Designing a minibinder for a Streptomyces anti-sigma factor antagonist

The target, an anti-sigma factor antagonist from Streptomyces (possibly one domain of it): MEPPIEINHSVVGDWTIVEIRGEVDVYTVPTIKQYVIERLADGLRRFVVDLRGVAFIDSMGLGVLVGALKRVQAVHGELKLVITDANTKQLFALTGLRHVFPIYDSVYQARRTS

The starting design, a 67-residue minibinder: MKKKLTKKEREEKRRKRYEELYKAFEELDELLDNGDVSLEELKKKNREINKMIQEIAKEEKEEEEAQ

Predicted structure:
Amino acid sequence: MEPPIEINHSVVGDWTIVEIRGEVDVYTVPTIKQYVIERLADGLRRFVVDLRGVAFIDSMGLGVLVGALKRVQAVHGELKLVITDANTKQLFALTGLRHVFPIYDSVYQARRTS
Amino acid sequence: MKKKLTKKEREEKRRKRYEELYKAFEELDELLDNGDVSLEELKKKNREINKMIQEIAKEEKEEEEAQ
């Protein structure tokens, strides 16, 4: 039995901070995808996805994040990540995704660098 | 003994592997659009993507050992 995922967001200035907590895998990626789609339907365009609360992320999570980035970019938005876990950073490096996503150590830094 | 790839051949093989990986990510996104997709279909895609990632990791290790 997989634990539930928790997703919340808040708006700070022009940025929507999406906080994800729990495990990101085959059981939870549909929820993550739908959450982002709904925020885009609400008109939000600039996202910081905070992954610091994610205990585990696998290749399904990488795929859902790439899909989210593509959808956000299609409406001329931005999507940045906050990742501090070394194993997660290594997964992004191995797959080349560190060159696709702007990745930061904190929400504060992610909001300032644009 | 296997014939070692040239630098250009290794770069082309790497590029093709990343293309395959990103195509698989797109296929995953399409599967998730299908409201009736089964868990088993998603797990199969997960295994396919993990295999691609492992192949990339193996190639990176072999290239480091060849230097």

The site spans helical stretches of the target, around Val29 to Lys33, Ser59 to Arg71 and Ala93 to Val100, and loop residues including Val26, Tyr27 and Gly96. The binder meets it with two helices. All structures and changes in binding here are computed, not measured. Each step edits one binder residue in the running best, initially the starting design, and an edit is carried forward only where stated.

Step 1. Problem: Leu39, in the binder's second helix, rests against target Val26 and Tyr27. What would you expect editing leucine 39 to phenylalanine to do to binding? Solution: Probably weaken it. Phenylalanine touches the same two residues, so its extra bulk seems to buy nothing at this loop.

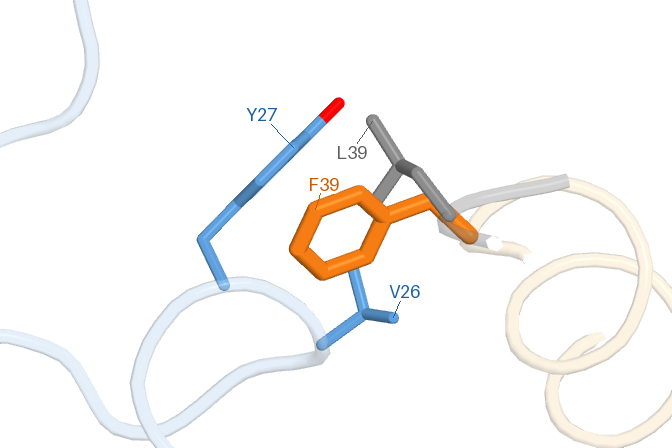
Leucine 39 to phenylalanine beside target Val26 and Tyr27, with the old side chain gray, the new one orange and target residues blue. Here and below, any dashes link polar atoms that lie close in one sampled model; a bond that most other predictions lack is treated as absent in the text.

Step 2. Problem: Asp29, in the first helix, forms salt bridges with target Lys33 and Arg71 and a backbone hydrogen bond to that lysine. Sort aspartate 29 to glycine into one of three bins: stronger binder, weaker binder or no change. Solution: No real change is predicted. Glycine only grazes target Gly63, while binder Tyr22 and Phe25 pick up contacts. The salt bridges appear dispensable, perhaps because this new packing compensates.

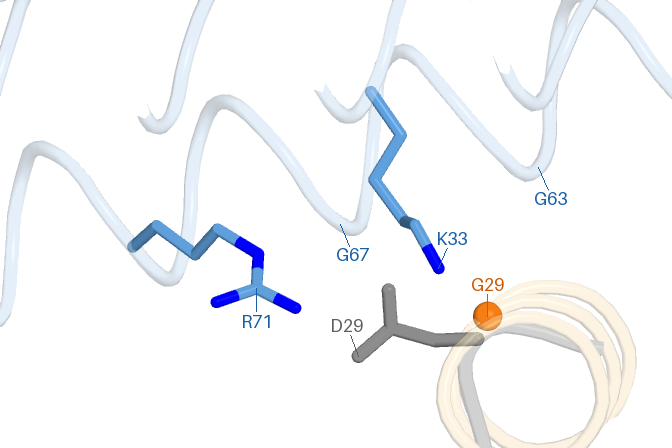
Aspartate 29 to glycine, with target Lys33, Gly63, Gly67 and Arg71.

Step 3. Problem: Asp29 is still paired with target Lys33 and Arg71. Does editing aspartate 29 to glutamate strengthen the binder's hold? Solution: No, predicted binding gets weaker. Both salt bridges survive, but binder Leu28 loses target Gly63. The longer side chain may nudge the helix out of its close fit.

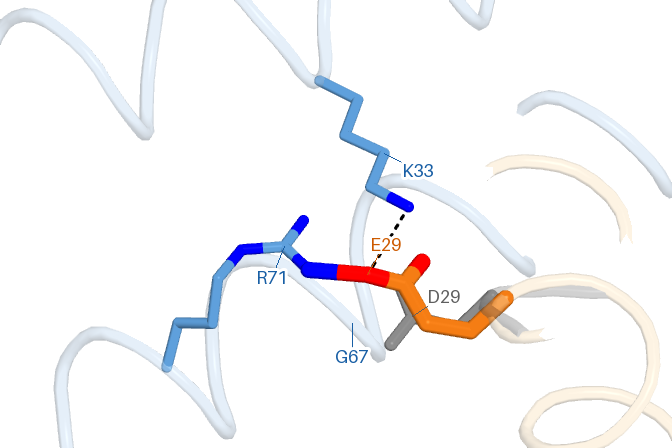
Aspartate 29 to glutamate, with target Lys33, Gly67 and Arg71.

Step 4. Problem: Leu42, in the second helix, lies against target Val26 and Met60. What would you expect from leucine 42 to phenylalanine? Solution: Probably weaker binding. The ring keeps both partners, but binder Ile53 loses target Leu94, suggesting that the bulk shifts the helix.

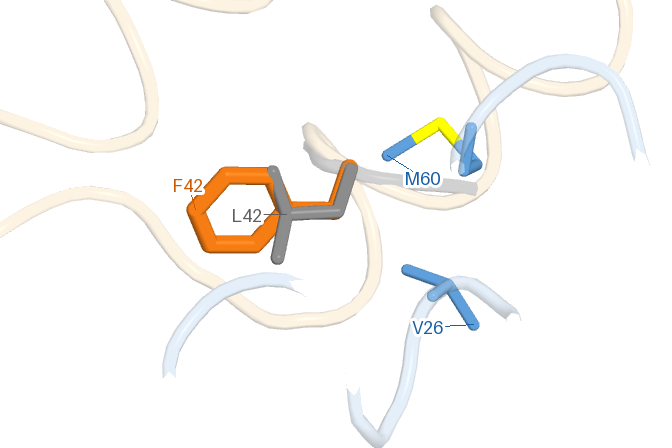
Leucine 42 to phenylalanine, with target Val26 and Met60.

Step 5. Problem: Tyr18, in the first helix, touches target Thr95 and hydrogen-bonds to the backbone of target Leu94. Is tyrosine 18 to phenylalanine a stronger binder, a weaker binder or no change? Solution: Essentially no change in the prediction. The ring stays on Thr95, and the hydrogen bond lost with the hydroxyl seems to contribute little.

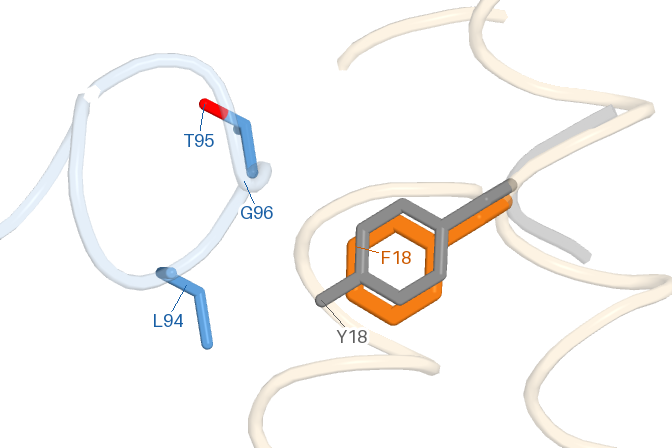
Tyrosine 18 to phenylalanine, with target Leu94, Thr95 and Gly96.

Step 6. Problem: Lys43, in the second helix, touches target Val26 and hydrogen-bonds to target Tyr27. Does lysine 43 to arginine tighten the hold? Solution: No, modelled binding stays roughly where it was. Arginine leaves Val26 but keeps the bond to Tyr27, so either long, positive donor seems to serve.

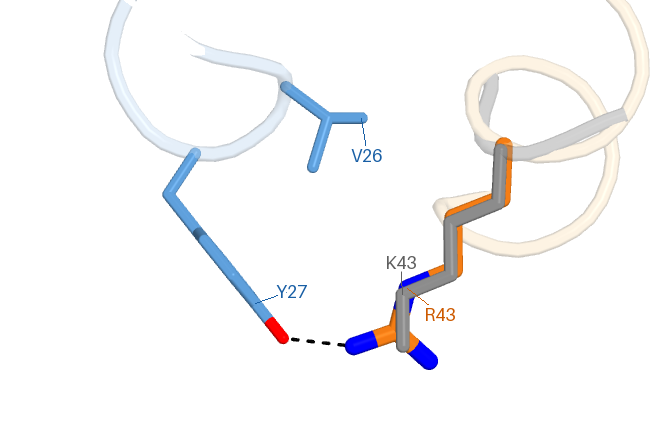
Lysine 43 to arginine, with target Val26 and Tyr27.

Step 7. Problem: Return to Asp29 and its salt bridges with target Lys33 and Arg71. What might aspartate 29 to tyrosine do to binding? Solution: Probably weaken it greatly. Tyrosine trades the bridges for packing on target Gly67 and Lys70, and binder Phe25 loses target Gly63 and Val66. Since glycine is tolerated and glutamate is not, crowding is a likelier cause than lost charge.

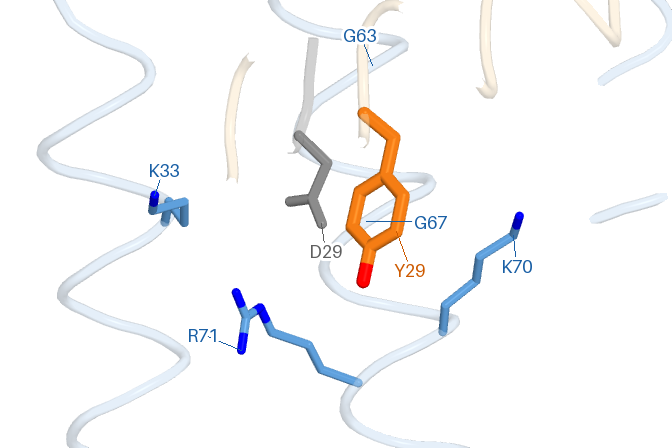
Aspartate 29 to tyrosine, with target Lys33, Gly63, Gly67, Lys70 and Arg71.

Step 8. Problem: Phe25, in the first helix, covers target Leu62, Gly63 and Val66. Does phenylalanine 25 to aspartate belong under stronger, weaker or unchanged? Solution: Much weaker, by prediction. The binder can no longer be placed with confidence, so its contacts are unknown. Burying a charge against this nonpolar patch would presumably be costly.

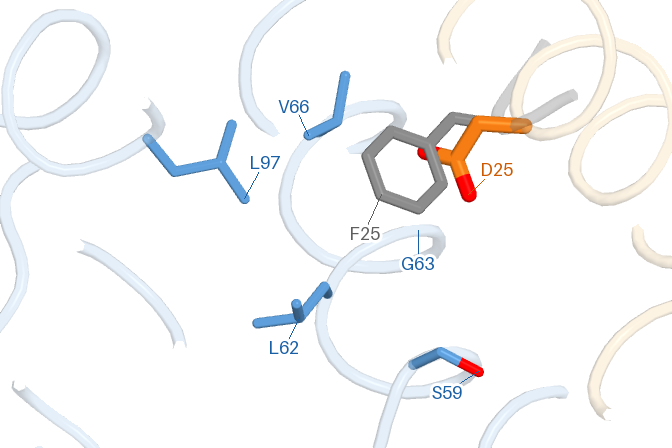
Phenylalanine 25 to aspartate, laid onto the earlier design's pose, with target Ser59, Leu62, Gly63, Val66 and Leu97.

Step 9. Problem: Start again from Phe25 on target Leu62, Gly63 and Val66. Does phenylalanine 25 to valine strengthen binding? Solution: No, predicted binding gets far weaker. Valine reaches Leu62 and Val66 but not Gly63. Being nonpolar is apparently not enough: glycine leaves a hollow on a helix surface, which a broad ring can fill.

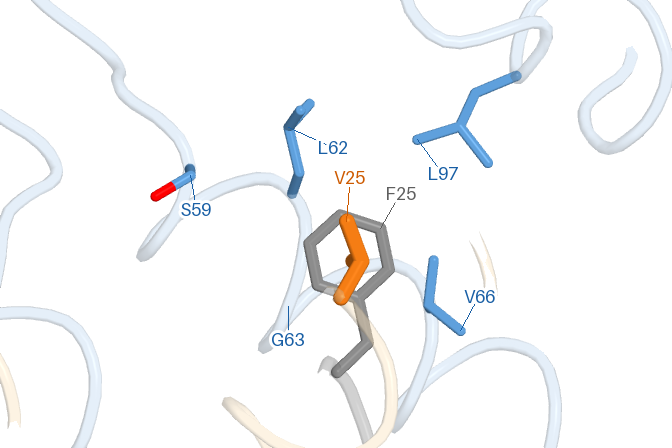
Phenylalanine 25 to valine, with target Ser59, Leu62, Gly63, Val66 and Leu97.

Step 10. Problem: Leu32, in the first helix, nestles against target Val29, Pro30 and Lys33. What do you expect of leucine 32 to arginine? Solution: Probably a large loss of binding. No reliable pose emerges. Arginine would bring a long, positive side chain to a largely nonpolar spot beside a lysine, a plausible mismatch.

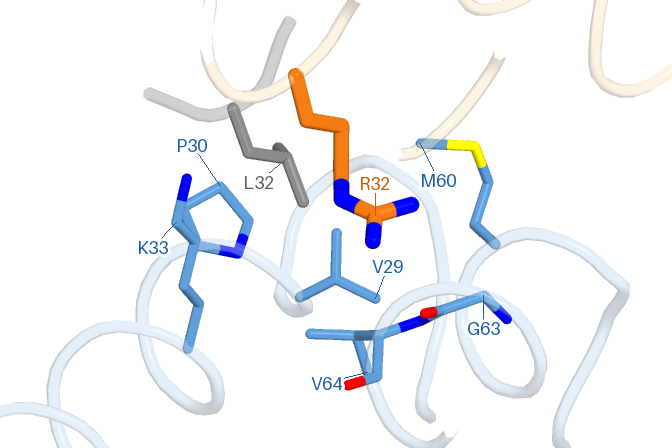
Leucine 32 to arginine, with target Val29, Pro30, Lys33, Met60, Gly63 and Val64.

Step 11. Problem: Leu21, in the first helix, touches target Thr95. Sort leucine 21 to arginine as stronger, weaker or unchanged. Solution: About unchanged in the model. Arginine keeps that contact and hydrogen-bonds to the backbone of target Leu94 and Thr95, while binder Tyr22 loses target Leu97. Gains and losses may cancel.

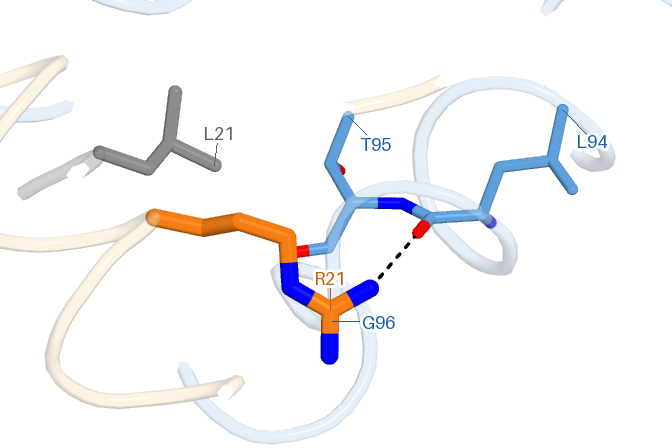
Leucine 21 to arginine, with target Leu94, Thr95 and Gly96.

Step 12. Problem: Leu28, in the first helix, sits on target Met60 and Gly63. Does leucine 28 to tryptophan improve the grip? Solution: No, computed binding gets weaker. Tryptophan additionally reaches target Val29 and Val64, but binder Leu42 loses both its partners and binder Leu32 loses target Pro30. The large ring seems to gain contacts at its neighbours' expense.

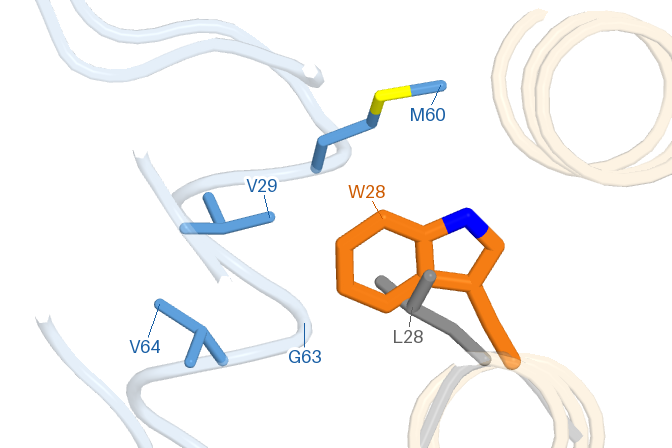
Leucine 28 to tryptophan, with target Val29, Met60, Gly63 and Val64.

Step 13. Problem: Glu26, in the first helix, only brushes target Lys70. What would glutamate 26 to proline do to binding, if anything? Solution: Probably weaken it severely. Proline also just skims Lys70, so that contact explains little. Lacking a backbone hydrogen to donate, proline likely distorts the helix right beside binder Phe25.

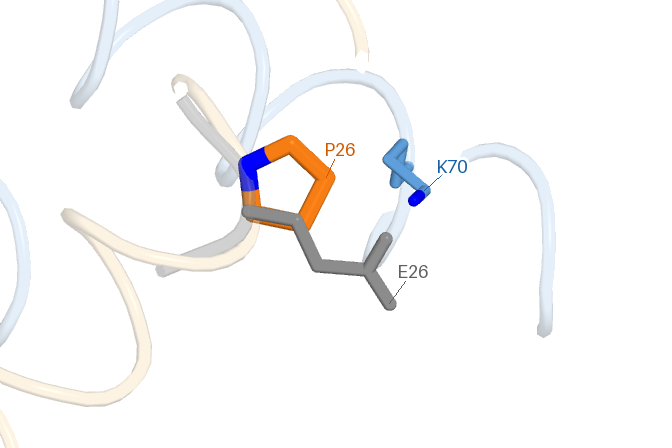
Glutamate 26 to proline, with target Lys70.

Step 14. Problem: Consider Glu26 again, with its faint contact to target Lys70. Which bin suits glutamate 26 to tyrosine: stronger, weaker or no change? Solution: A stronger binder is predicted, and it becomes the running best. Tyrosine packs against target Val66 and Lys70, and binder Ile56 gains target Leu94. The ring plausibly extends the nonpolar contact of binder Phe25, lying along the lysine's hydrocarbon stem.

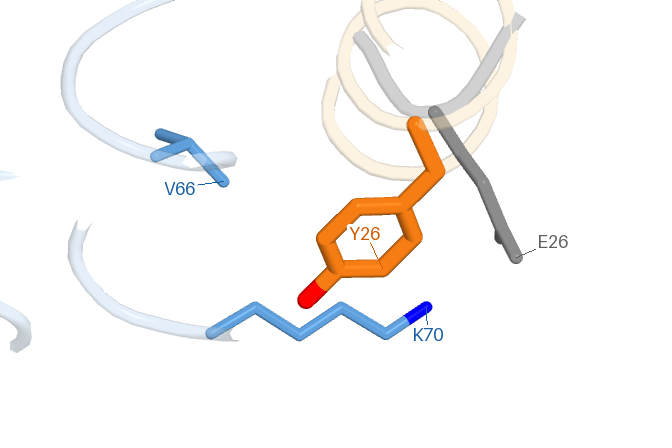
Glutamate 26 to tyrosine, with target Val66 and Lys70.

Step 15. Problem: With Tyr26 in place, binder Tyr18 touches target Thr95 and Gly96 and bonds to the backbone of target Leu94. Does tyrosine 18 to glutamate strengthen binding? Solution: No, the prediction stays about level. Glutamate keeps only the Gly96 contact. Neither the hydroxyl nor the ring seems essential here.

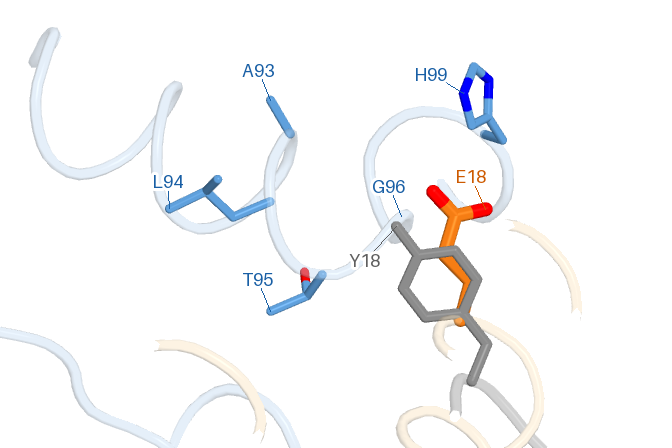
Tyrosine 18 to glutamate, with target Ala93, Leu94, Thr95, Gly96 and His99.

Step 16. Problem: Asn50, in the second helix, hydrogen-bonds to target Ser59. What effect do you expect from asparagine 50 to aspartate? Solution: Probably stronger binding, and the edit joins Tyr26 in the running best. Aspartate bonds to the same serine. A charged carboxylate may accept that hydrogen bond more strongly than a neutral amide of similar size.

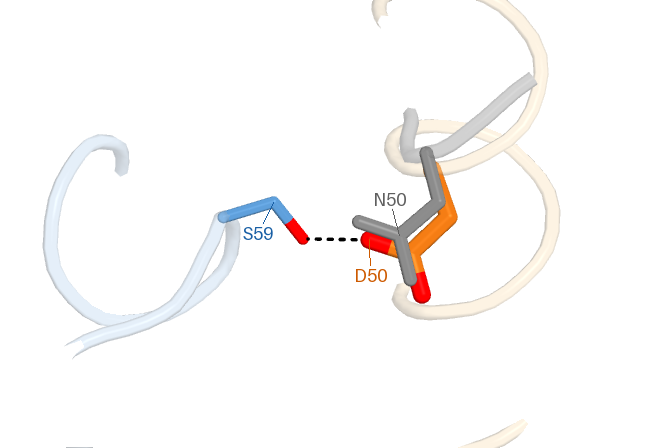
Asparagine 50 to aspartate, with target Ser59.

Step 17. Problem: Glu60, in the second helix, leans on target Leu94. Classify glutamate 60 to threonine as stronger, weaker or unchanged. Solution: Unchanged, or nearly so, by prediction. Threonine also touches Leu94, suggesting that this contact needs neither length nor charge.

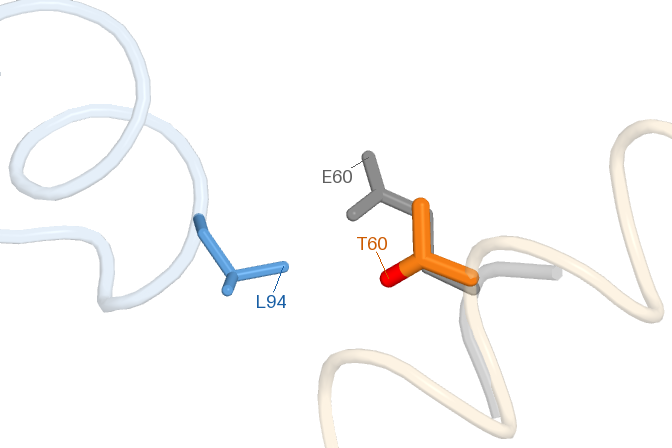
Glutamate 60 to threonine, with target Leu94.

Step 18. Problem: Binder Asp50 now holds the hydrogen bond to target Ser59. Does aspartate 50 to serine strengthen the hold? Solution: No, modelled binding gets far weaker. The hydrogen bond persists and other contacts are both gained and lost, so contacts alone leave the drop unexplained. A short, neutral hydroxyl may be a poor substitute for the carboxylate.

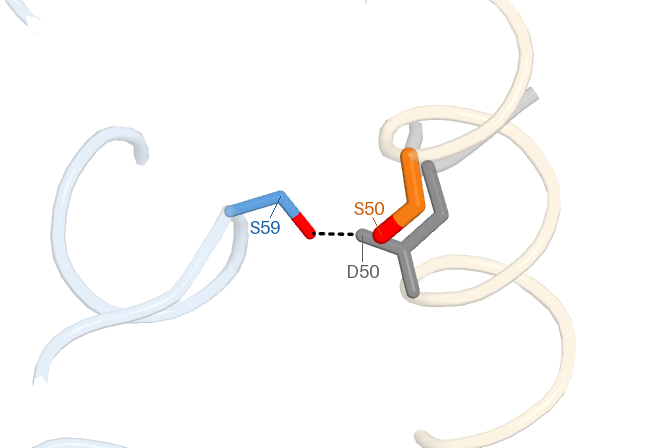
Aspartate 50 to serine, with target Ser59.

Step 19. Problem: Asn46, in the second helix, hydrogen-bonds to target Ser59 and touches target Met60. What would you expect from asparagine 46 to serine? Solution: Probably weaker binding. Serine keeps both contacts, but binder Asp33 loses a salt bridge to target Arg71, and binder Leu32 loses target Pro30. The shorter side chain may let the binder settle differently.

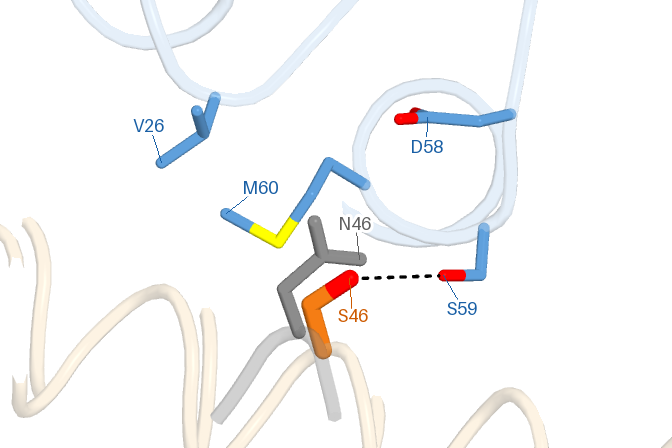
Asparagine 46 to serine, with target Val26, Asp58, Ser59 and Met60.

The best design overall carries glutamate 26 to tyrosine and asparagine 50 to aspartate. It is predicted to bind far better than the start, with a confidently modelled interface.

Its sequence: MKKKLTKKEREEKRRKRYEELYKAFYELDELLDNGDVSLEELKKKNREIDKMIQEIAKEEKEEEEAQ

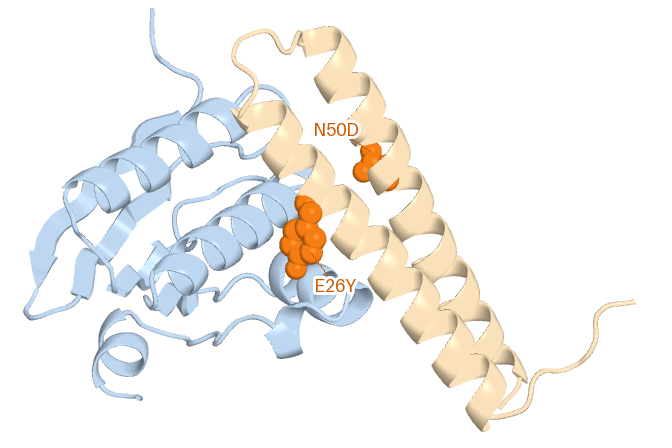
The final complex, with the target pale blue, the binder pale orange and the side chains that differ from the start as orange spheres.

What does this target want from a binder? The predictions favor a nonpolar core on the first helix: Phe25 over target Leu62, Gly63 and Val66, Tyr26 beside it on target Val66 and Lys70, and leucines at 28 and 32 facing target Met60 and the Val29 to Lys33 stretch. On the second helix they favor Asp50 and Asn46 as partners for target Ser59, and leucine over phenylalanine at 39 and 42. Binder position 29 seems to need a small side chain more than a charge, while 18, 21, 43 and 60 tolerate the replacements tried.

The predictions argue against aspartate or valine at binder position 25, arginine at 32, proline at 26, serine at 46 or 50, and added bulk at 28, 29, 39 or 42. In these models, a large ring helps where the original side chain scarcely reaches the target, and hurts where the fit is already close.